# Editing a minibinder against choline/ethanolamine kinase

Our target is choline/ethanolamine kinase from Onchocercidae: NILLPRSSSGNIITPSITQRDSPSATNASRLVIIDFEYASYNHRGFDFANHFVEYSINYDVDKAPFYEIDEYQFPSDELQYDFFVSYLNELEPFSSMAELLLQETRPFIPVSHFFWGVWGLLQVEVSPVDFGFAEYGRDRLGLYYKNKHLLQQLLEDSN

We start from this 72-residue minibinder: DIREALEDLEDDLEEELSDADPPFKPFLQFMLKQIRKVFDFLDENGDDTDEDDTEEFIEDIASDFKDFFSSN

In silico complex, binder last:
């Protein structure tokens, strides 16, 4: 029942491109390991944003580029709120703390897209995995541009 | 190919920086710094880069993001 950036829950999801393109690897095990390493170095809002963005990305695709992004699968505010209520183990219908976590997470949505977009572009040069890294990187950076208006909340809070 | 994509991103960020409202400028400057670190990494490692070196570099970038957003 622990959803913090530790691996005890095993449910924080990030792009697991290496696992999906590896014929001998188990997707769940590799996804958890990668997510745990990055979570230990990241702000919790970044981890939550990664989790929600993964709702919109299907890596179980047998045809190049071996992923699909469906922006309509990105969780609604209601679903994000429900996630945070469960994370906080609260039963209140309009918890002020769940709302604060929702707002804290919003600016990290474009940060997530930027980070993993750049990551994808880096994989083009170095990864032996048959995966559309260039397409993936470009798509994630496109989503950065679509969502960058959300950064205003973070910058306003920094002062 | 990847270099071209990164050059396009750098150009877009530089254009956004020139037009940016002051609150966005530190973030855009940080993003440009990260892109330039990627160029340096690619130039230094060339064709001999392996997964361990790339993973270590990506962790360094993630640490920079943590530091930048933690000051807020």
């Amino acid at each position: 029942n622990i959803l913090l950036p530790r691996s005890s829950s095993g449910n924080i999801i990030t792009p697991s491109i290496t696992q999906r393109d590896s014929p001998s690897a188990t997707n769940a095990s590799r996804l958890v390991i990668i997510d745990f390493e990055y979570a230990s170095y990241n702000h919790r809002g970044f981890d939550f944003a990664n989790h929600f963005v993964e709702y919109s990305i299907n890596y179980d695709v047998d045809k190049a580029p071996f992923y699909e992004i469906d922006e309509y699968q990105f969780p609604s505010d209601e679903l994000q709120y429900d996630f945070f209520v469960s994370y906080l183990n609260e039963l209140e219908p309009f918890s002020s703390m769940a709302e604060l976590l929702l707002q804290e997470t919003r600016p990290f949505i474009p940060v997530s897209h930027f980070f993993w977009g750049v990551w994808g572009l880096l994989q083009v040069e170095v990864s032996p995995v048959d995966f559309g890294f260039a397409e993936y990187g470009r798509d994630r950076l496109g989503l950065y541009y679509k969502n960058k208006h959300l950064l205003q909340q973070l910058l306003e809070d920094s002062n | 190919d990847i270099r071209e994509a990164l050059e396009d991103l750098e150009d877009d960020l530089e254009e956004e920086l020139s037009d940016a409202d002051p609150p966005f400028k530190p973030f855009l400057q940080f993003m440009l710094k990260q892109i330039r670190k990627v160029f340096d990494f690619l130039d230094e490692n060339g064709d001999d880069t392996d997964e361990d070196d790339t993973e270590e570099f990506i962790e360094d970038i993630a640490s920079d993001f943590k530091d930048f957003f933690s000051s807020n």

Every structure and every change in binding here is a computed prediction, not a measurement.

## N72Q

We begin at the binder's tail, where N72 only grazes target S158. The predicted verdict on N72Q is essentially unchanged binding. Glutamine finds no lasting contact, so its extra length probably has little to act on. The parent sequence, our best design so far, stays as it is.

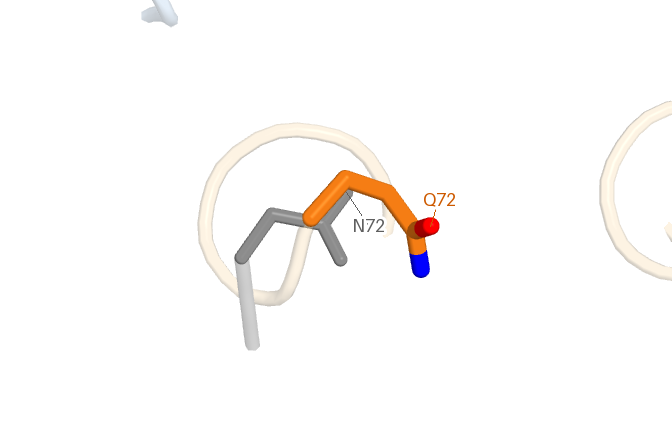
N72Q, with the old binder laid onto the new pose, shows the old side chain in gray and the new in orange; target residues, blue in close-ups, are too distant to appear. Dashes in these pictures mark polar contacts in a single prediction; the text follows the consensus of the predictions, so the two can differ.

## D12P and F27L

D12, in the binder's first helix, rests against target Y145 and hydrogen-bonds to it, while F27, in the second, touches target L151. Should D12P and F27L be made, recognition of the target is expected to deteriorate. The variant cannot be placed reliably on the target. Proline may disrupt the helix, but we cannot separate the edits, and we keep neither.

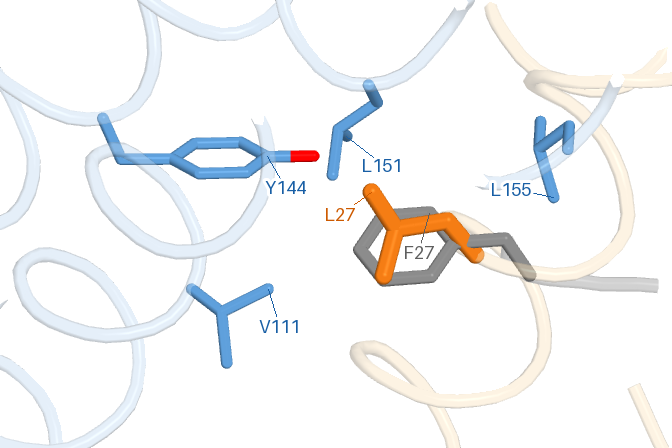
F27L, with the variant laid onto the earlier design's pose, near target V111, Y144, L151 and L155.

## L13Y and E16G

In the first helix, L13 brushes target F114 and Y144, and E16 forms a salt bridge with target K148. Pairing L13Y with E16G in the binder weakens predicted binding. No dependable complex emerges. Glycine removes the charge and tends to loosen helices, though the bulkier tyrosine could also be responsible.

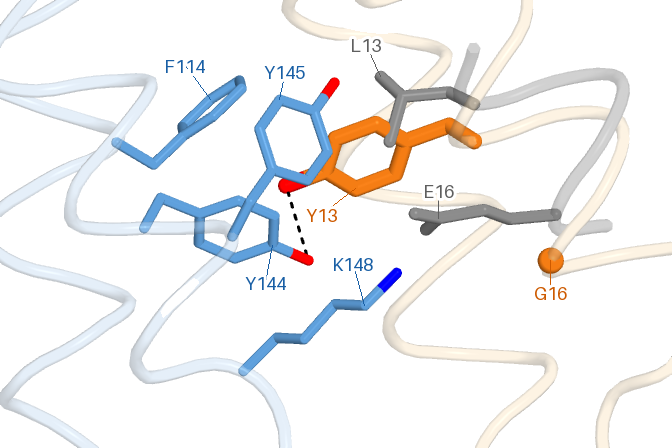
L13Y and E16G beside target F114, Y144, Y145 and K148.

## E51Q

Now to the third helix, where E51 just reaches target P128. The computed verdict on E51Q is improved binding, and this variant becomes the parent sequence. Glutamine touches P128 as faintly as before. Elsewhere, binder D12 trades its hydrogen bond to target Y145 for a salt bridge with K148. Shedding a negative charge may help, but the local contacts do not explain the gain.

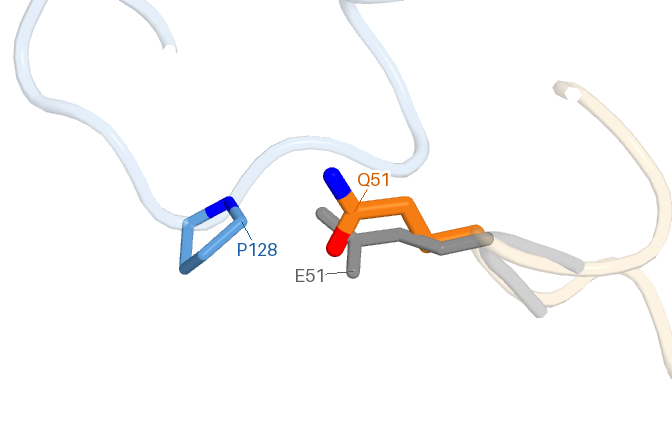
E51Q next to target P128.

## K66E

Farther along that helix, K66 lies against target Y41. Should K66E be made, recognition is predicted to suffer. Glutamate only skims target Y41 and N42, and binder I2 loses contact with target E125. Lysine's long, positively charged side chain perhaps suits this target loop better, and it stays.

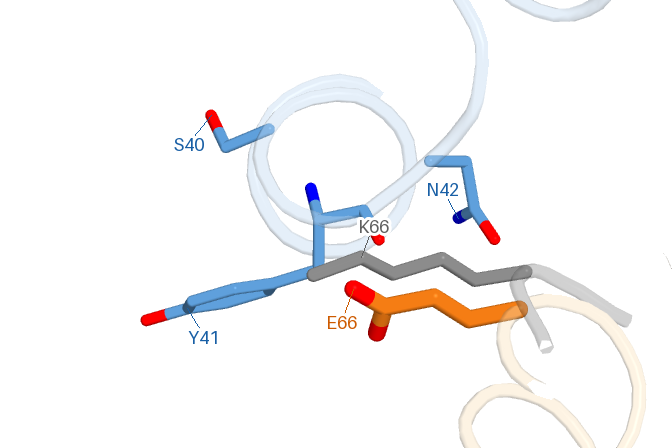
K66E with target S40, Y41 and N42.

## A62V

A turn earlier, binder A62 sits against target F115. The enlarging edit A62V weakens modelled binding. We have no trustworthy arrangement to inspect, but I suspect that valine, branched close to the backbone, crowds a spot that fits a methyl group.

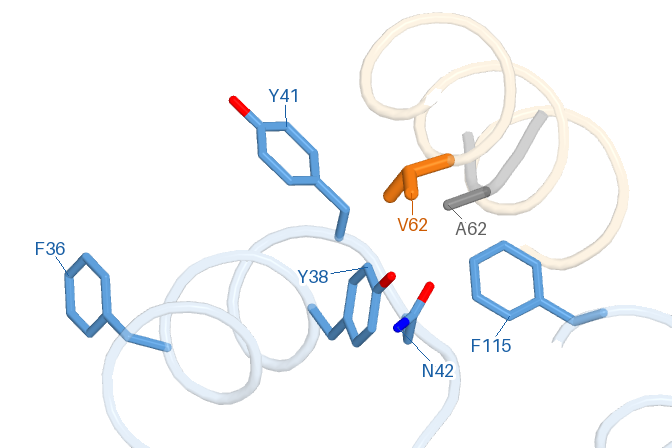
A62V among target F36, Y38, Y41, N42 and F115.

## K66L

We return to binder K66 and its contact with target Y41. The predicted verdict on K66L is reduced binding. How this variant sits is uncertain. Leucine offers hydrocarbon without charge, so greasiness alone seems unable to replace lysine here.

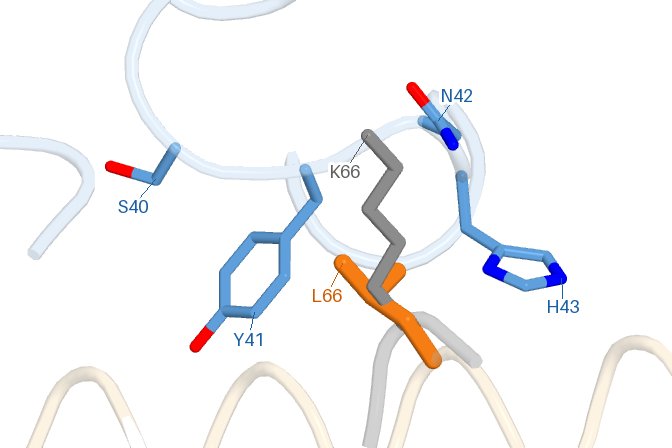
K66L beside target S40, Y41, N42 and H43.

## I58T

I58, midway along the third helix, nestles against target Y38 and W119. Should I58T be made, we expect recognition to deteriorate. The new contacts cannot be read with confidence, but a smaller, polar side chain is plausibly a poor partner for these aromatic rings.

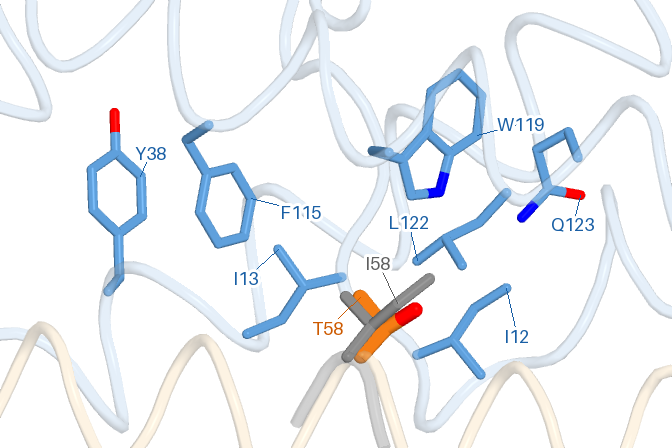
I58T with target residues including Y38, F115, W119 and L122.

## E16W

Back in the first helix, E16 lies along target K148 and pairs with its charge. The aromatic edit E16W greatly weakens predicted binding. No reliable bound structure results. Tryptophan cannot form the salt bridge, and neither could glycine earlier, which suggests that the charge pair matters. Bulk may add to the cost.

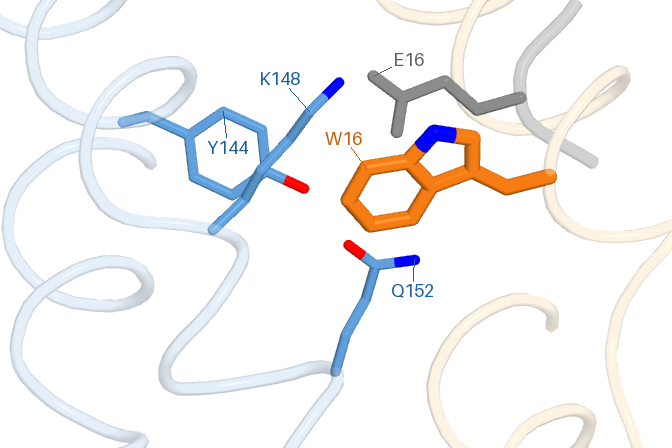
E16W near target Y144, K148 and Q152.

## E59V

In the third helix, E59 sits close to another negative charge, target E37. The computed verdict on E59V is roughly unchanged binding. Valine contacts target Y38, and binder E55 gains a salt bridge with target R30. Those changes sound helpful, so the contacts leave this result unexplained. We retain E59.

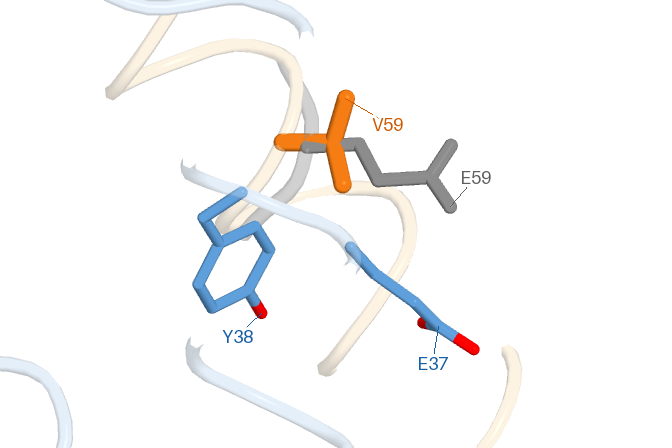
E59V beside target E37 and Y38.

## F65T

F65, also in the third helix, presses against target V111, F114 and F115. Should F65T be made, recognition is predicted to deteriorate sharply. The variant finds no convincing position on the target. Threonine is probably too small and polar to cover the hydrophobic patch beneath the ring.

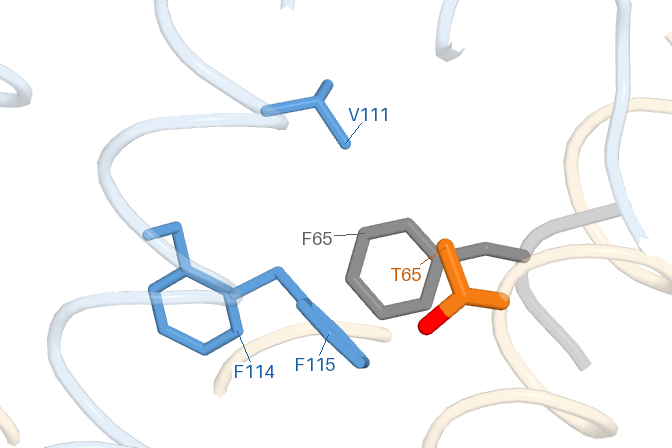
F65T facing target V111, F114 and F115.

## I58M

Consider binder I58 again, still against target Y38 and W119. The hydrophobic swap I58M strengthens predicted binding, and it joins E51Q in the parent sequence. Methionine reaches target F115, V118, W119 and L122, while binder Q51 gains a hydrogen bond to target Q123. A longer, flexible side chain apparently settles farther along this target helix than isoleucine can.

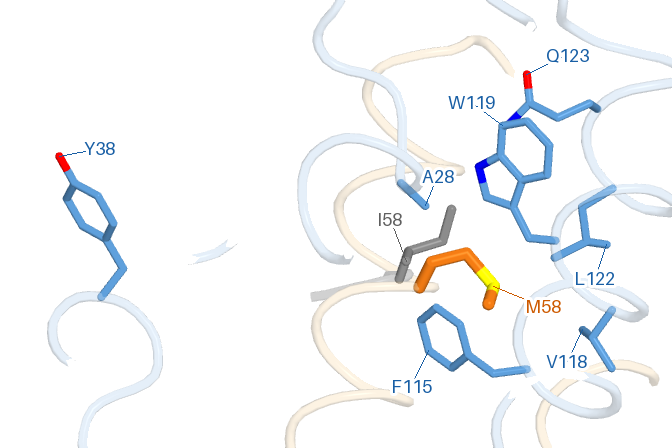
I58M with target residues including F115, V118, W119, L122 and Q123.

## M58V

Binder M58 now spans target F115, V118, W119 and L122. The modelled verdict on M58V is greatly reduced binding. Valine contacts only Y38 and W119. Binder D12 regains its hydrogen bond to target Y145, but Q51 loses its bond to target Q123, and L9 and E16 lose their packing against target Y144 and K148, respectively. As with threonine, a short, branched side chain seems to lack the reach. Methionine stays.

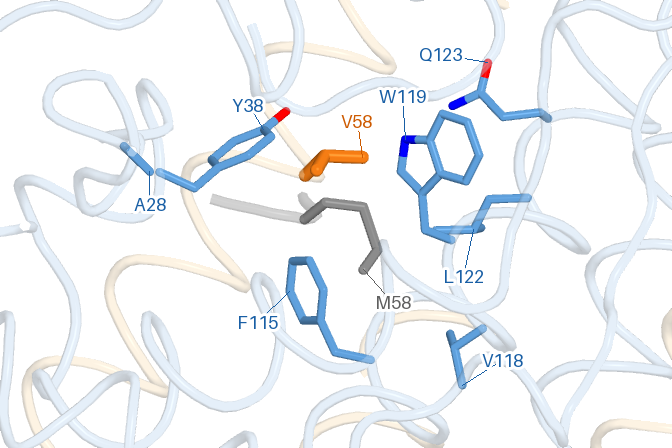
M58V with target residues including Y38, F115, V118, W119 and L122.

## D21S and E55N

Neither D21, in the loop after the binder's first helix, nor E55, in the third helix, holds a consistent target contact. Should D21S and E55N be made, recognition is expected to improve greatly. Both enter the parent sequence.

S21 touches and hydrogen-bonds to target E156, and N55 hydrogen-bonds to target E37 and Y38. Binder A5, P23 and F27 also gain contacts with target L121, E156 and Y144, respectively. Each edit replaces an acid with a neutral hydrogen-bond donor near a target glutamate. That is a likely explanation, although we cannot divide the credit.

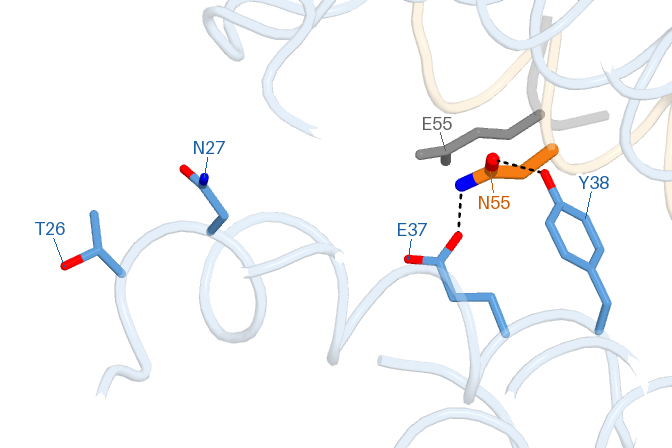
E55N near target T26, N27, E37 and Y38.

## P23L and T49Y

P23, early in the second helix, contacts target E156 and N159, while T49, in a binder loop, rests on target V126. Combining P23L and T49Y weakens predicted binding, so we take neither.

Leucine keeps proline's partners. Tyrosine touches target L122, E125 and V126 and hydrogen-bonds to the L122 backbone. Other packing appears too, but binder A5, L9 and S21 stop packing against target L121, L141 and E156, respectively. The larger side chains may shift the overall fit; added contacts need not make a better design.

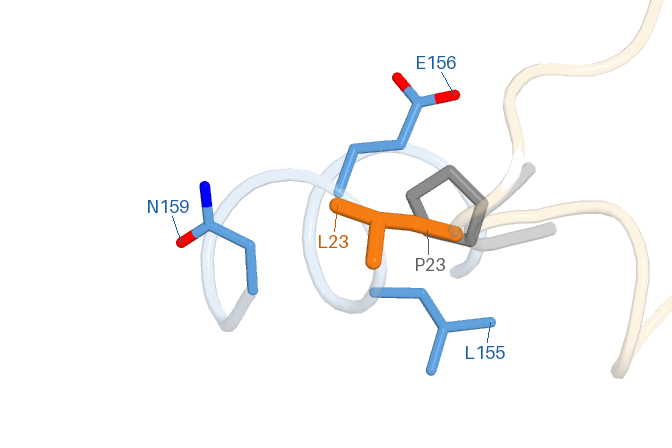
P23L beside target L155, E156 and N159.

## I61N and K66W

In the third helix, I61 leans on target F115, and K66 now only grazes target Y41. The predicted verdict on I61N with K66W is reduced binding. Tryptophan hydrogen-bonds to target N42 and lies against N42, H43 and F46, but asparagine scarcely reaches F115. Binder F65 picks up that ring, while binder L9, D12 and E59 each lose some packing. A polar residue in the hydrophobic face may be costly, though the other replacements of K66 also fare poorly. Both edits are dropped.

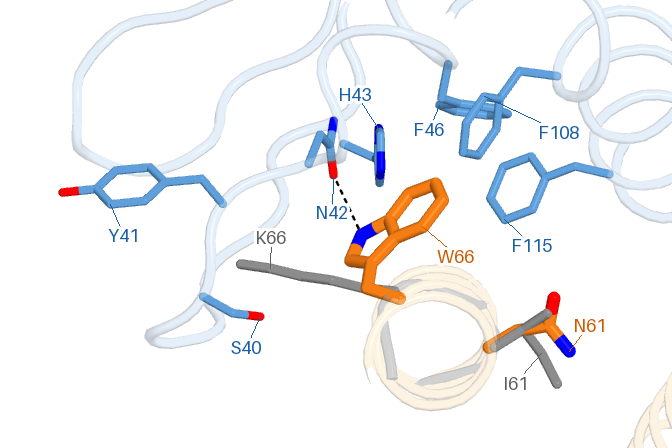
I61N and K66W with target residues including Y41, N42, H43, F46 and F115.

## F24V

F24, in the second helix, covers target L151, Q152 and L155. Should F24V be made, recognition is predicted to decline. Valine touches target Q152 and E156 but misses the leucines, and binder A5 and F27 lose target L121 and Y144, respectively. The ring probably supplies hydrophobic reach that valine lacks, so F24 remains.

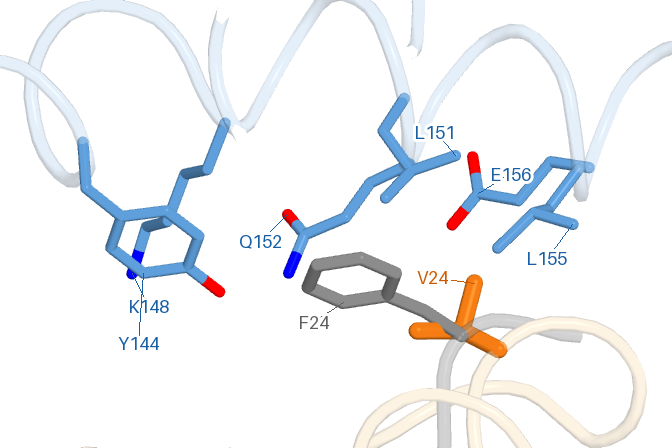
F24V with target residues including L151, Q152, L155 and E156.

## D21S, E51Q, E55N and I58M together

Our best design, predicted to bind far better than the start, is: DIREALEDLEDDLEEELSDASPPFKPFLQFMLKQIRKVFDFLDENGDDTDQDDTNEFMEDIASDFKDFFSSN

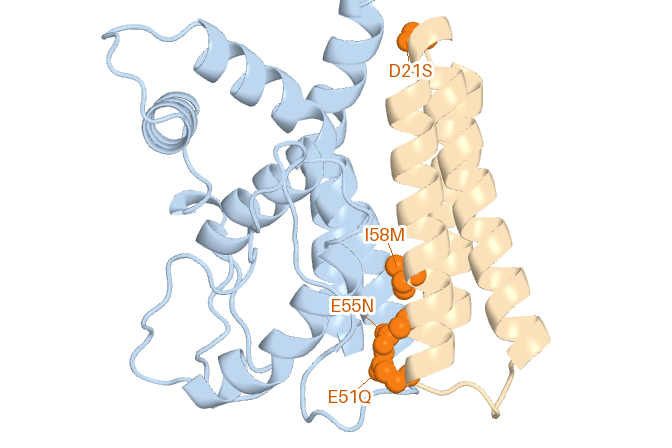
The final complex shows the target in pale blue and the binder in pale orange, with the side chains from D21S, E51Q, E55N and I58M as orange spheres.

So what does this target want? The predictions favor a hydrophobic face against its helix from F108 to L122. On the binder, that means long, flexible methionine at 58, a large ring at 65 and small alanine at 62, probably supported by I61. Binder F24 extends the cover to target L151 and L155. Binder I2, L6, L9, M31, I35, F57 and F69 also contribute packing, though no variant tests them.

Around that face, the predictions favor an acid at binder 16 opposite target K148, lysine at 66 and glutamine at 51. They also favor neutral hydrogen-bond donors at 21 and 55, tested only together, opposite target E156 and E37. They argue against shrinking the side chains at 24, 58 and 65, crowding position 62, giving up the salt bridge at 16, or adding bulk merely to collect contacts.